Scientist: How does a binder cover a surface where exposed aromatic rings sit among charged side chains? That is the problem posed by this CSD domain-containing protein from Alphaproteobacteria.

The target is: MTEQSSGISATVKWFNPTKGFGFVTALDTPRDALLHASVLAKQGKRWLPEGTEVEVIIDEGPKGLVVSELLEFQEPQEPDNADADADWIEAEVKFFNFSKGYGFAMIFGADGETEDVFFDSRALAQADLDPPRPGERFLVQLMQRPQGQAAKRIKVA

The starting 85-residue minibinder is: SKERRKKIIKEIIENILFIKLVLAIINDDDEEVEELAELFDEDYKEFVKEFIRQLKTLSKKNRLMVIEFNIEEIKELIEKLENEQ

The predicted pose of the binder on its target:
């Protein structure tokens, strides 16, 4: 017998590393499947950002569909090192919504004024950071967008 | 397949609903915010309530950035739908 089994394609709906679980959505299944932290750990991962493409084996569990094996996942894009000398600015997390995969953090100006900076799960994943809680601090390198400022890169403070 | 296309279309519709929700918040239309929130699937409503609270802490300019992000998500889904033929 030389038949090869393969997993199915799915997309991470969200993953909460504090609670240790999340869900994947597969087009070939009727419902979302539970993704437990133990399955990620076998691949050396603490979490996967919302929207990550994965290949998984999905089985029927007592409470519904579960991911039994993570076969492949999309790696985060590596950051461009051309900006290594750009300023790092301290920011304080206002919120992060792991279901949508983004949040905002505050930076403080010289006169105590604040400005909100957009950041997303891919910048966190590239920095190997867990989704932060409100009030946590990290460093950002900014990029200007037409609507406002966003974090191009993030690192631990 | 038809079922795969239906799932992608549903996801596009949910993204459009998020954009409408953000626009309602920008317009200070609390009645419309409540009406739009009821259109999401029951198992997603807890996240929508938190999302509304979070959006209300943002400036109009940053709420517009949220809309732009969701437009980019819709564009990606449209490409996915086109490849599902």
């Amino acid at each position: 017998m030389t038949e090869q089994s393969s997993g199915i394609s799915a997309t991470v709906k969200w993953f909460n590393p504090t609670k240790g679980f999340g869900f994947v959505t597969a087009l070939d299944t009727p419902r979302d499947a539970l993704l437990h932290a133990s399955v990620l750990a076998k691949q050396g991962k603490r979490w996967l950002p919302e929207g990550t493409e994965v290949e998984v084996i999905i089985d029927e569990g007592p409470k519904g569909l579960v991911v039994s094996e993570l076969l492949e996942f999309q790696e985060p894009q590596e950051p461009d090192n051309a900006d290594a000398d750009a300023d790092w600015i301290e920011a304080e997390v206002k919120f992060f919504n792991f279901s949508k995969g983004y949040g905002f953090a505050m930076i403080f100006g010289a006169d105590g004024e604040t400005e909100d900076v957009f950041f997303d799960s891919r910048a966190l994943a590239q920095a190997d950071l867990d989704p932060p809680r409100p009030g946590e601090r990290f460093l950002v390198q900014l990029m200007q967008r037409p609507q406002g400022q966003a974090a191009k890169r993030i690192k631990v403070a | 397949s038809k079922e795969r296309r239906k799932k992608i279309i549903k996801e596009i519709i949910e993204n459009i609903l998020f954009i409408k929700l953000v626009l309602a918040i920008i317009n200070d239309d609390d009645e419309e915010v409540e009406e739009l929130a009821e259109l999401f699937d029951e198992d997603y409503k807890e996240f929508v309530k938190e999302f509304i609270r979070q959006l209300k802490t943002l400036s109009k300019k940053n709420r517009l950035m949220v809309i732009e992000f969701n437009i980019e998500e819709i564009k990606e889904l449209i490409e996915k739908l086109e490849n599902e033929q």

Colleague: Every structure and effect here is predicted, and none rests on measured binding. Each mutant is compared with the parent, the best design so far. Changes are always in the binder, and the residues they touch are the target's unless I say otherwise.

Scientist: What about leucine 58 to glutamate with lysine 61 to tyrosine? Leu58, in a loop, rests on Phe95 and Phe104; Lys61, in helix 4, meets Gln147.

Colleague: The mutant ranks lower. It docks differently, with Glu58 at Lys13 and Trp14, near the like-charged Asp32, and Tyr61 at Arg31, Gly64 and Leu65. A charge probably suits the phenylalanines poorly, though neither change is isolated.

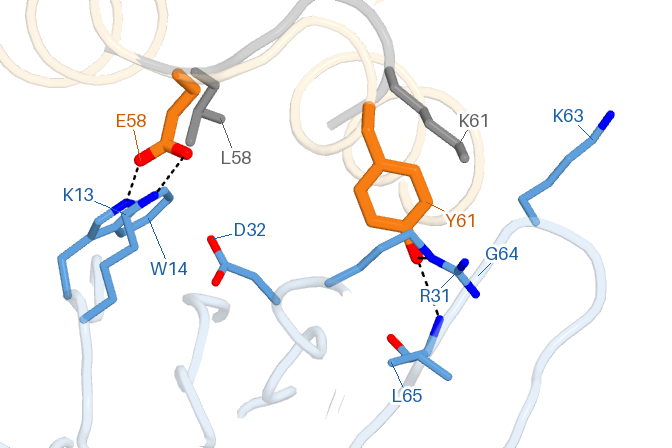
Leucine 58 to glutamate and lysine 61 to tyrosine near Lys13, Trp14 and Arg31, with old side chains gray, new ones orange and target residues blue. Dashes in these pictures mark polar contacts in a single prediction; the text counts only contacts that most of the models share.

Scientist: And lysine 61 to asparagine with valine 66 to tryptophan? Lys61 touches Gln147, and Val66, further along helix 4, touches Tyr102 and Phe104.

Colleague: That comes out far behind in the prediction. No reliable docking emerges, so I can only suspect that tryptophan is too bulky there.

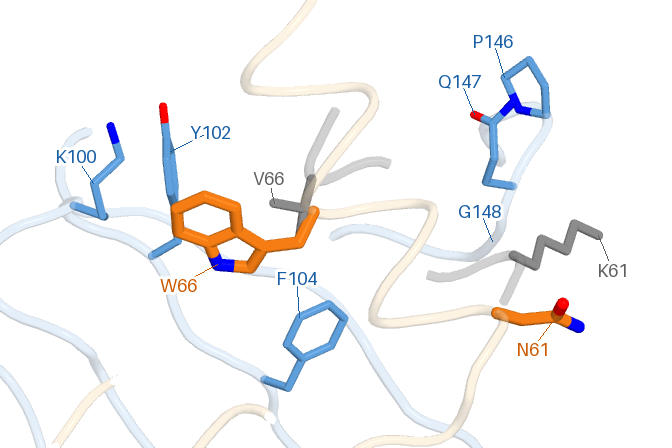
Valine 66 to tryptophan and lysine 61 to asparagine, with target Tyr102, Phe104 and Gln147.

Scientist: Phenylalanine 18 to tyrosine? That helix 1 ring lies against Lys100.

Colleague: Predicted affinity is much higher, and this becomes the parent. Tyr18 still lies against Lys100, while the binder's Tyr44 gains a hydrogen bond to Lys13. The contacts don't readily explain so large a gain.

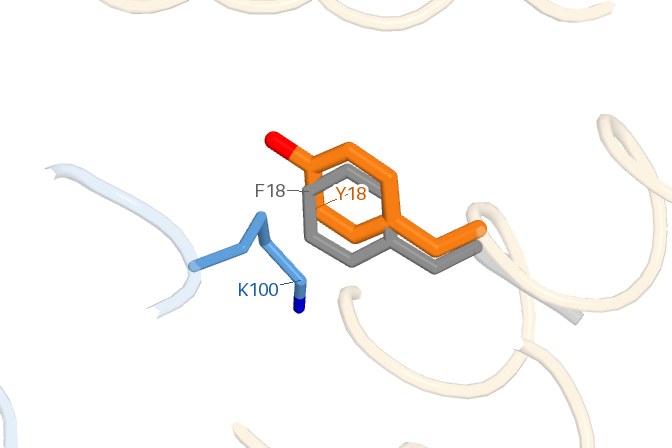
Phenylalanine 18 to tyrosine beside target Lys100.

Scientist: What does lysine 80 to glutamate do? Lys80, in helix 4, touches Leu27.

Colleague: It ranks higher and is kept. The binder shifts, setting Glu80 against Phe21 and Phe23. Its Asn15 and Phe69 reach Lys100, while its Arg4 leaves Leu27 and Asp28. An acid plausibly suits this lysine-bearing surface better.

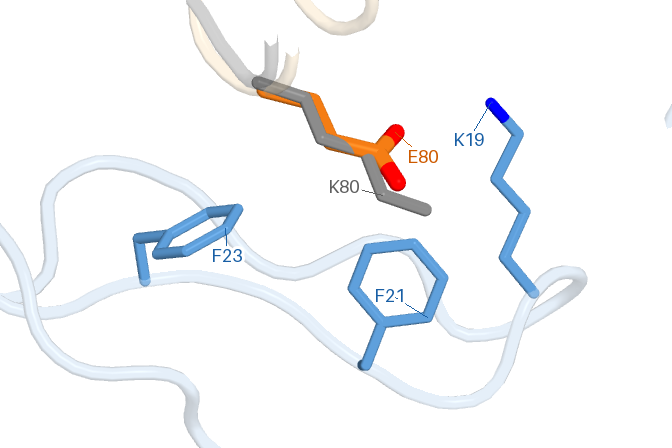
Lysine 80 to glutamate near target Lys19, Phe21 and Phe23.

Scientist: Take leucine 64 to histidine with glutamate 76 to aspartate, both in helix 4. Leu64 touches Gln147; Glu76 lies on Trp14 and hydrogen-bonds to Asn16.

Colleague: This pair ranks far lower. The binder moves, and neither new residue holds a stable contact. Aspartate may be too short to reach Asn16, but histidine could share the blame.

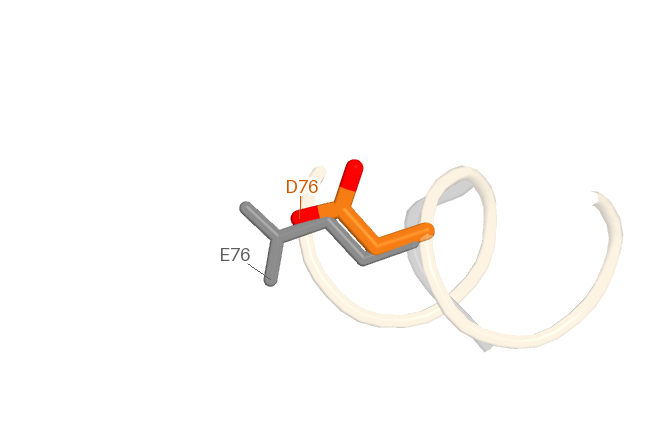
Glutamate 76 to aspartate, with the parent overlaid on the mutant's pose.

Scientist: How about glutamate 11 to arginine with leucine 58 to isoleucine? Glu11, in helix 1, grazes Lys19, and Leu58 sits on Phe95 and Phe104.

Colleague: Predicted affinity is much lower. Ile58 keeps both partners, Arg11 pairs with the binder's own Glu50, and the binder shifts, losing several contacts with Lys100. Either isoleucine's branching or the internal salt bridge might cause that movement.

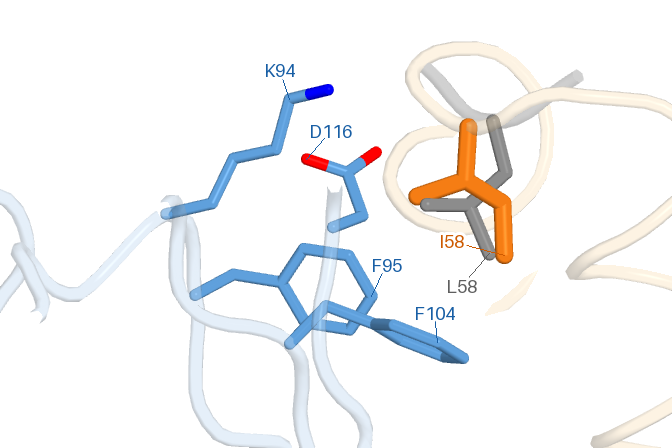
Leucine 58 to isoleucine beside target Phe95 and Phe104.

Scientist: Methionine 65 to phenylalanine with glutamine 85 to asparagine? Met65, in helix 4, meets Phe118, Gln147 and Gly148; the terminal Gln85 meets Arg31.

Colleague: The prediction puts it far behind. Phe65 adds Arg145, but Asn85 lets go of the target, and in the shifted pose the binder's Lys61 and Leu64 leave Gln147. Either change could be responsible.

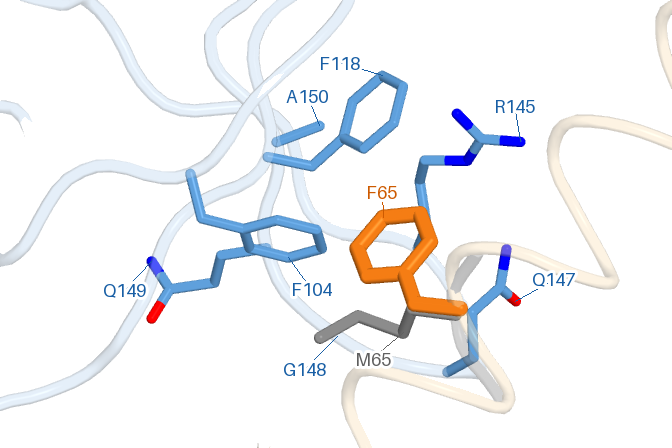
Methionine 65 to phenylalanine among target Phe118, Arg145 and Gln147.

Scientist: In helix 3, what of phenylalanine 47 to tyrosine with glutamine 54 to phenylalanine? Phe47 touches Asn97 and Ser99; Gln54 touches Phe95 and hydrogen-bonds to Asn97.

Colleague: It ranks much lower. Tyr47 bonds to Asn97, and Phe54 meets Lys94, Phe95 and Phe104. However, the binder's Leu58 loses Phe95, and its Thr57 and Asn70 lose hydrogen bonds. The new ring at 54 may crowd its neighbors.

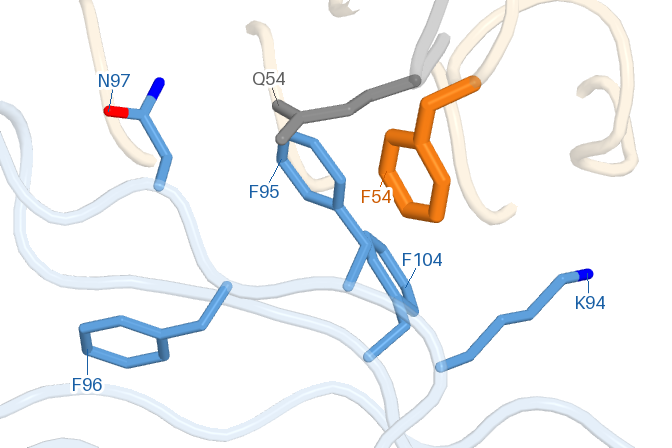
Glutamine 54 to phenylalanine near target Lys94, Phe95, Asn97 and Phe104.

Scientist: And leucine 55 to valine, in the same helix? Leu55 only brushes Tyr102.

Colleague: Predicted affinity is lower. Val55 also brushes Tyr102, while the binder's Phe51 gains that ring and its Phe69 loses Asp120. These contacts offer no clear explanation.

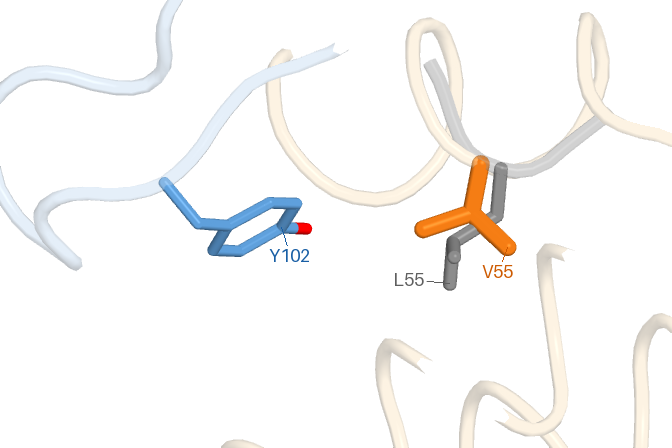
Leucine 55 to valine beside target Tyr102.

Scientist: Suppose methionine 65 to phenylalanine comes with asparagine 83 to tyrosine. Met65 touches Phe118, Gln147 and Gly148; Asn83, late in helix 4, touches Phe23 and hydrogen-bonds to Asp32.

Colleague: That comes out ahead in the prediction, and both changes carry forward. Phe65 adds Phe104, Arg145, Gln149 and Ala150. Tyr83 lies against Phe23, Leu34, Lys63 and Gly64 and bonds to the Leu65 backbone. The rings probably fill their sites more fully, but Phe65 also appears in a losing pair, so it cannot take the credit alone.

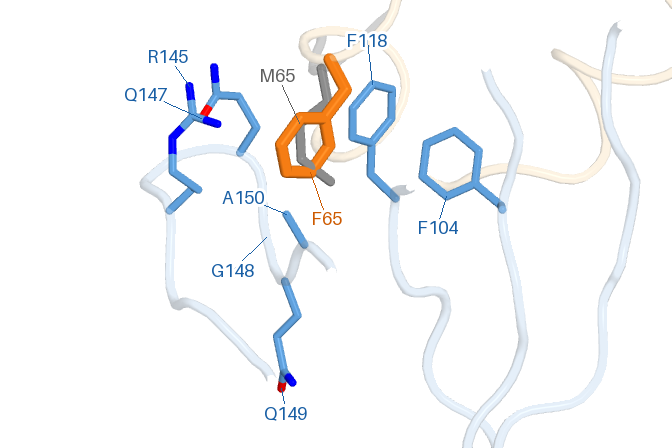
Methionine 65 to phenylalanine among target Phe104, Phe118, Arg145 and Ala150.

Scientist: What about glutamate 76 to valine with glutamate 79 to lysine? Both helix 4 acids touch Trp14; Glu76 bonds to Asn16, and Glu79 forms a salt bridge with Lys13.

Colleague: The mutant ranks far lower. Val76 keeps the packing without the hydrogen bond, and Lys79 merely grazes Trp14. Lost polar bonds and repulsion from Lys13 are likely causes.

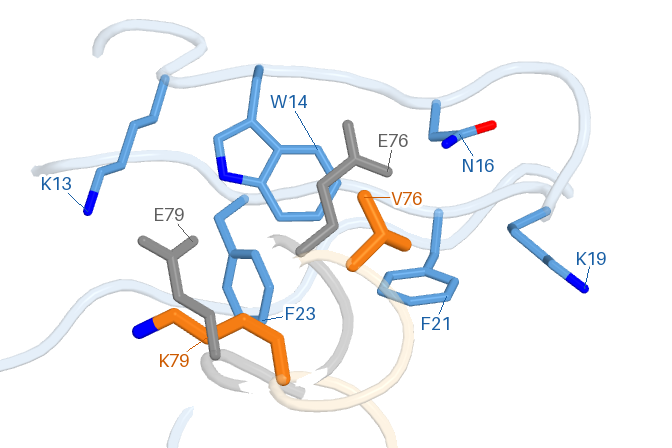
Glutamate 76 to valine and glutamate 79 to lysine near target Lys13, Trp14 and Asn16.

Scientist: Lysine 61 to arginine with glutamate 79 to aspartate? Lys61 touches Gln147, while Glu79 pairs with Lys13 and hydrogen-bonds to Trp14.

Colleague: Predicted affinity is higher, making this the parent. Arg61 adds a hydrogen bond to the Pro146 backbone. Asp79 keeps both partners and adds Phe23, despite nearby Asp32, and the binder's Glu76 and Glu80 gain salt bridges to Lys19. Arginine's reach and the shorter acid's fit may both help.

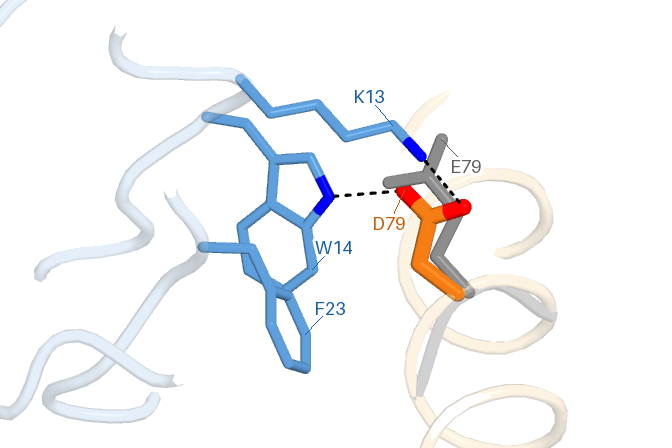
Glutamate 79 to aspartate beside target Lys13, Trp14 and Phe23.

Scientist: Then arginine 61 to threonine with aspartate 79 to tryptophan? The old residues bond to Pro146 and to Lys13 and Trp14, respectively.

Colleague: It comes out behind in the prediction. Thr61 hardly reaches Gln147, and Trp79 touches Lys13, Trp14 and Phe23 without the salt bridge or hydrogen bond. Bulk apparently doesn't make up for the bonds lost at both positions.

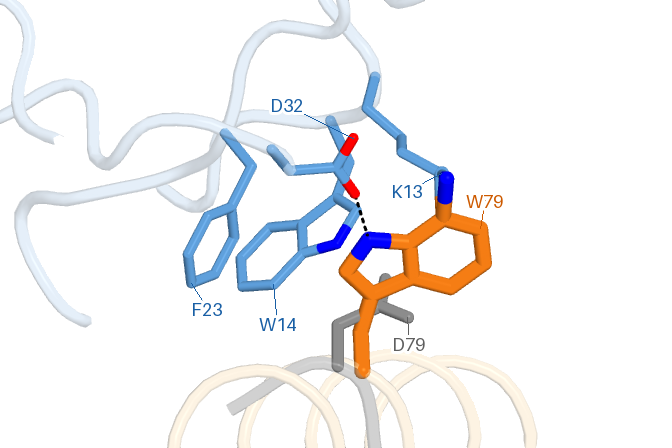
Aspartate 79 to tryptophan near target Lys13, Trp14, Phe23 and Asp32.

Scientist: How does asparagine 70 to proline fare with glutamate 76 to aspartate? Asn70 hydrogen-bonds to Lys100; Glu76 engages Trp14, Asn16 and Lys19.

Colleague: It ranks much lower, and the binder cannot be placed with any certainty. Proline lacks the backbone amide hydrogen and probably disrupts helix 4, though the shorter acid may also contribute.

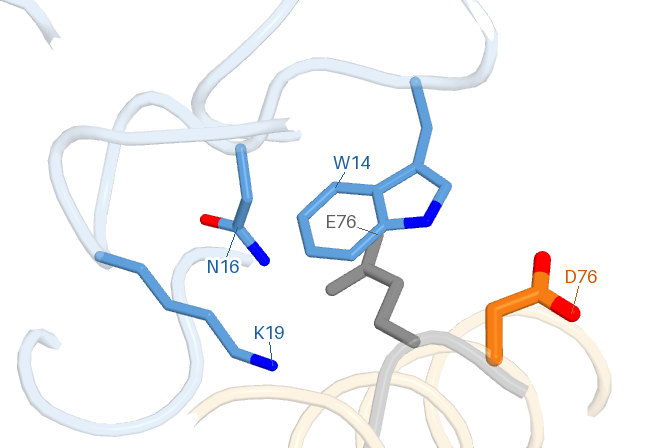
Glutamate 76 to aspartate, overlaid on the parent's pose near target Trp14, Asn16 and Lys19.

Scientist: Leucine 58 to tryptophan? Leu58 still rests on Phe95 and Phe104.

Colleague: Predicted affinity is far lower. Trp58 finds no lasting contact, and the binder's Thr57 and Arg61 lose their hydrogen bonds to Lys94 and Pro146. With the glutamate and isoleucine mutants, this suggests that leucine's shape matters as well as its hydrophobicity.

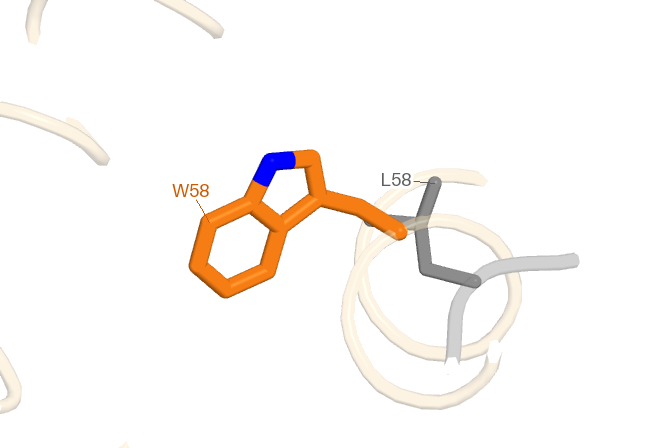
Leucine 58 to tryptophan, with the parent overlaid on the mutant's pose.

Scientist: And arginine 61 to asparagine by itself? Arg61 touches Gln147 and bonds to the Pro146 backbone.

Colleague: That ranks lower. Asn61 keeps Gln147 but loses the backbone bond, presumably because it is too short. New salt bridges from the binder's Glu76 to Arg122 and its Glu84 to Lys63 don't appear to compensate.

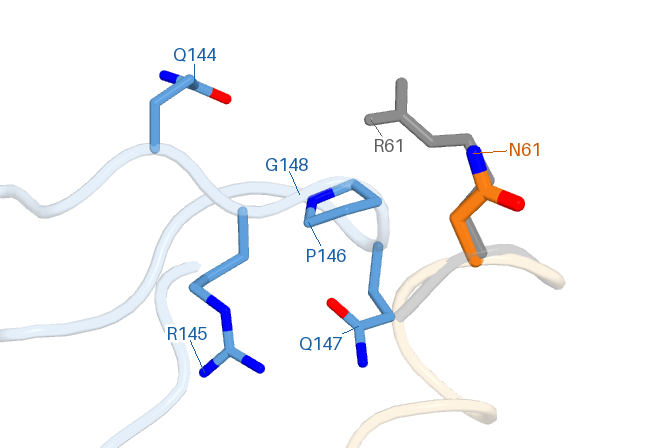
Arginine 61 to asparagine beside target Pro146 and Gln147.

Scientist: Which design is best overall?

Colleague: The one carrying Tyr18, Arg61, Phe65, Asp79, Glu80 and Tyr83. It ranks far higher than the start, and its interface is predicted with confidence.

Its sequence is: SKERRKKIIKEIIENILYIKLVLAIINDDDEEVEELAELFDEDYKEFVKEFIRQLKTLSKRNRLFVIEFNIEEIKELIDELEYEQ

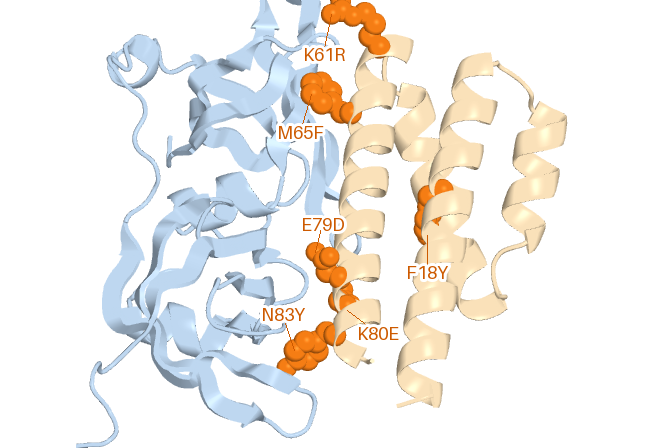
The final complex, with the target pale blue, the binder pale orange and changed side chains as orange spheres.

Scientist: So what does this target want from a binder?

Colleague: The predictions favor a long helix 4 spanning two aromatic patches. At one, the binder's loop residue Leu58 and its Phe65, Val66 and Phe69 cover the target's Phe95, Tyr102, Phe104 and Phe118. Polar binder residues line the edge: Gln54 bonds to Asn97, Thr57 to Lys94, the long Arg61 to Pro146, and Asn15, Asn70 and Glu73 to Lys100.

At the other patch, they favor acids at binder positions 76, 79 and 80, lying on the target's Trp14, Phe21 and Phe23 while pairing with Lys13 and Lys19. Tyrosine at 83 supplies both packing and bonds to the target's backbone. Tyrosine is also favored at 18, for unclear reasons.

They disfavor replacing the binder's Leu58 or shortening its Leu55 or Arg61. Less certainly, since these changes come in pairs, they argue against large rings at 54, 66 or 79, proline at 70, a shorter residue at 76 and a positive charge at 79.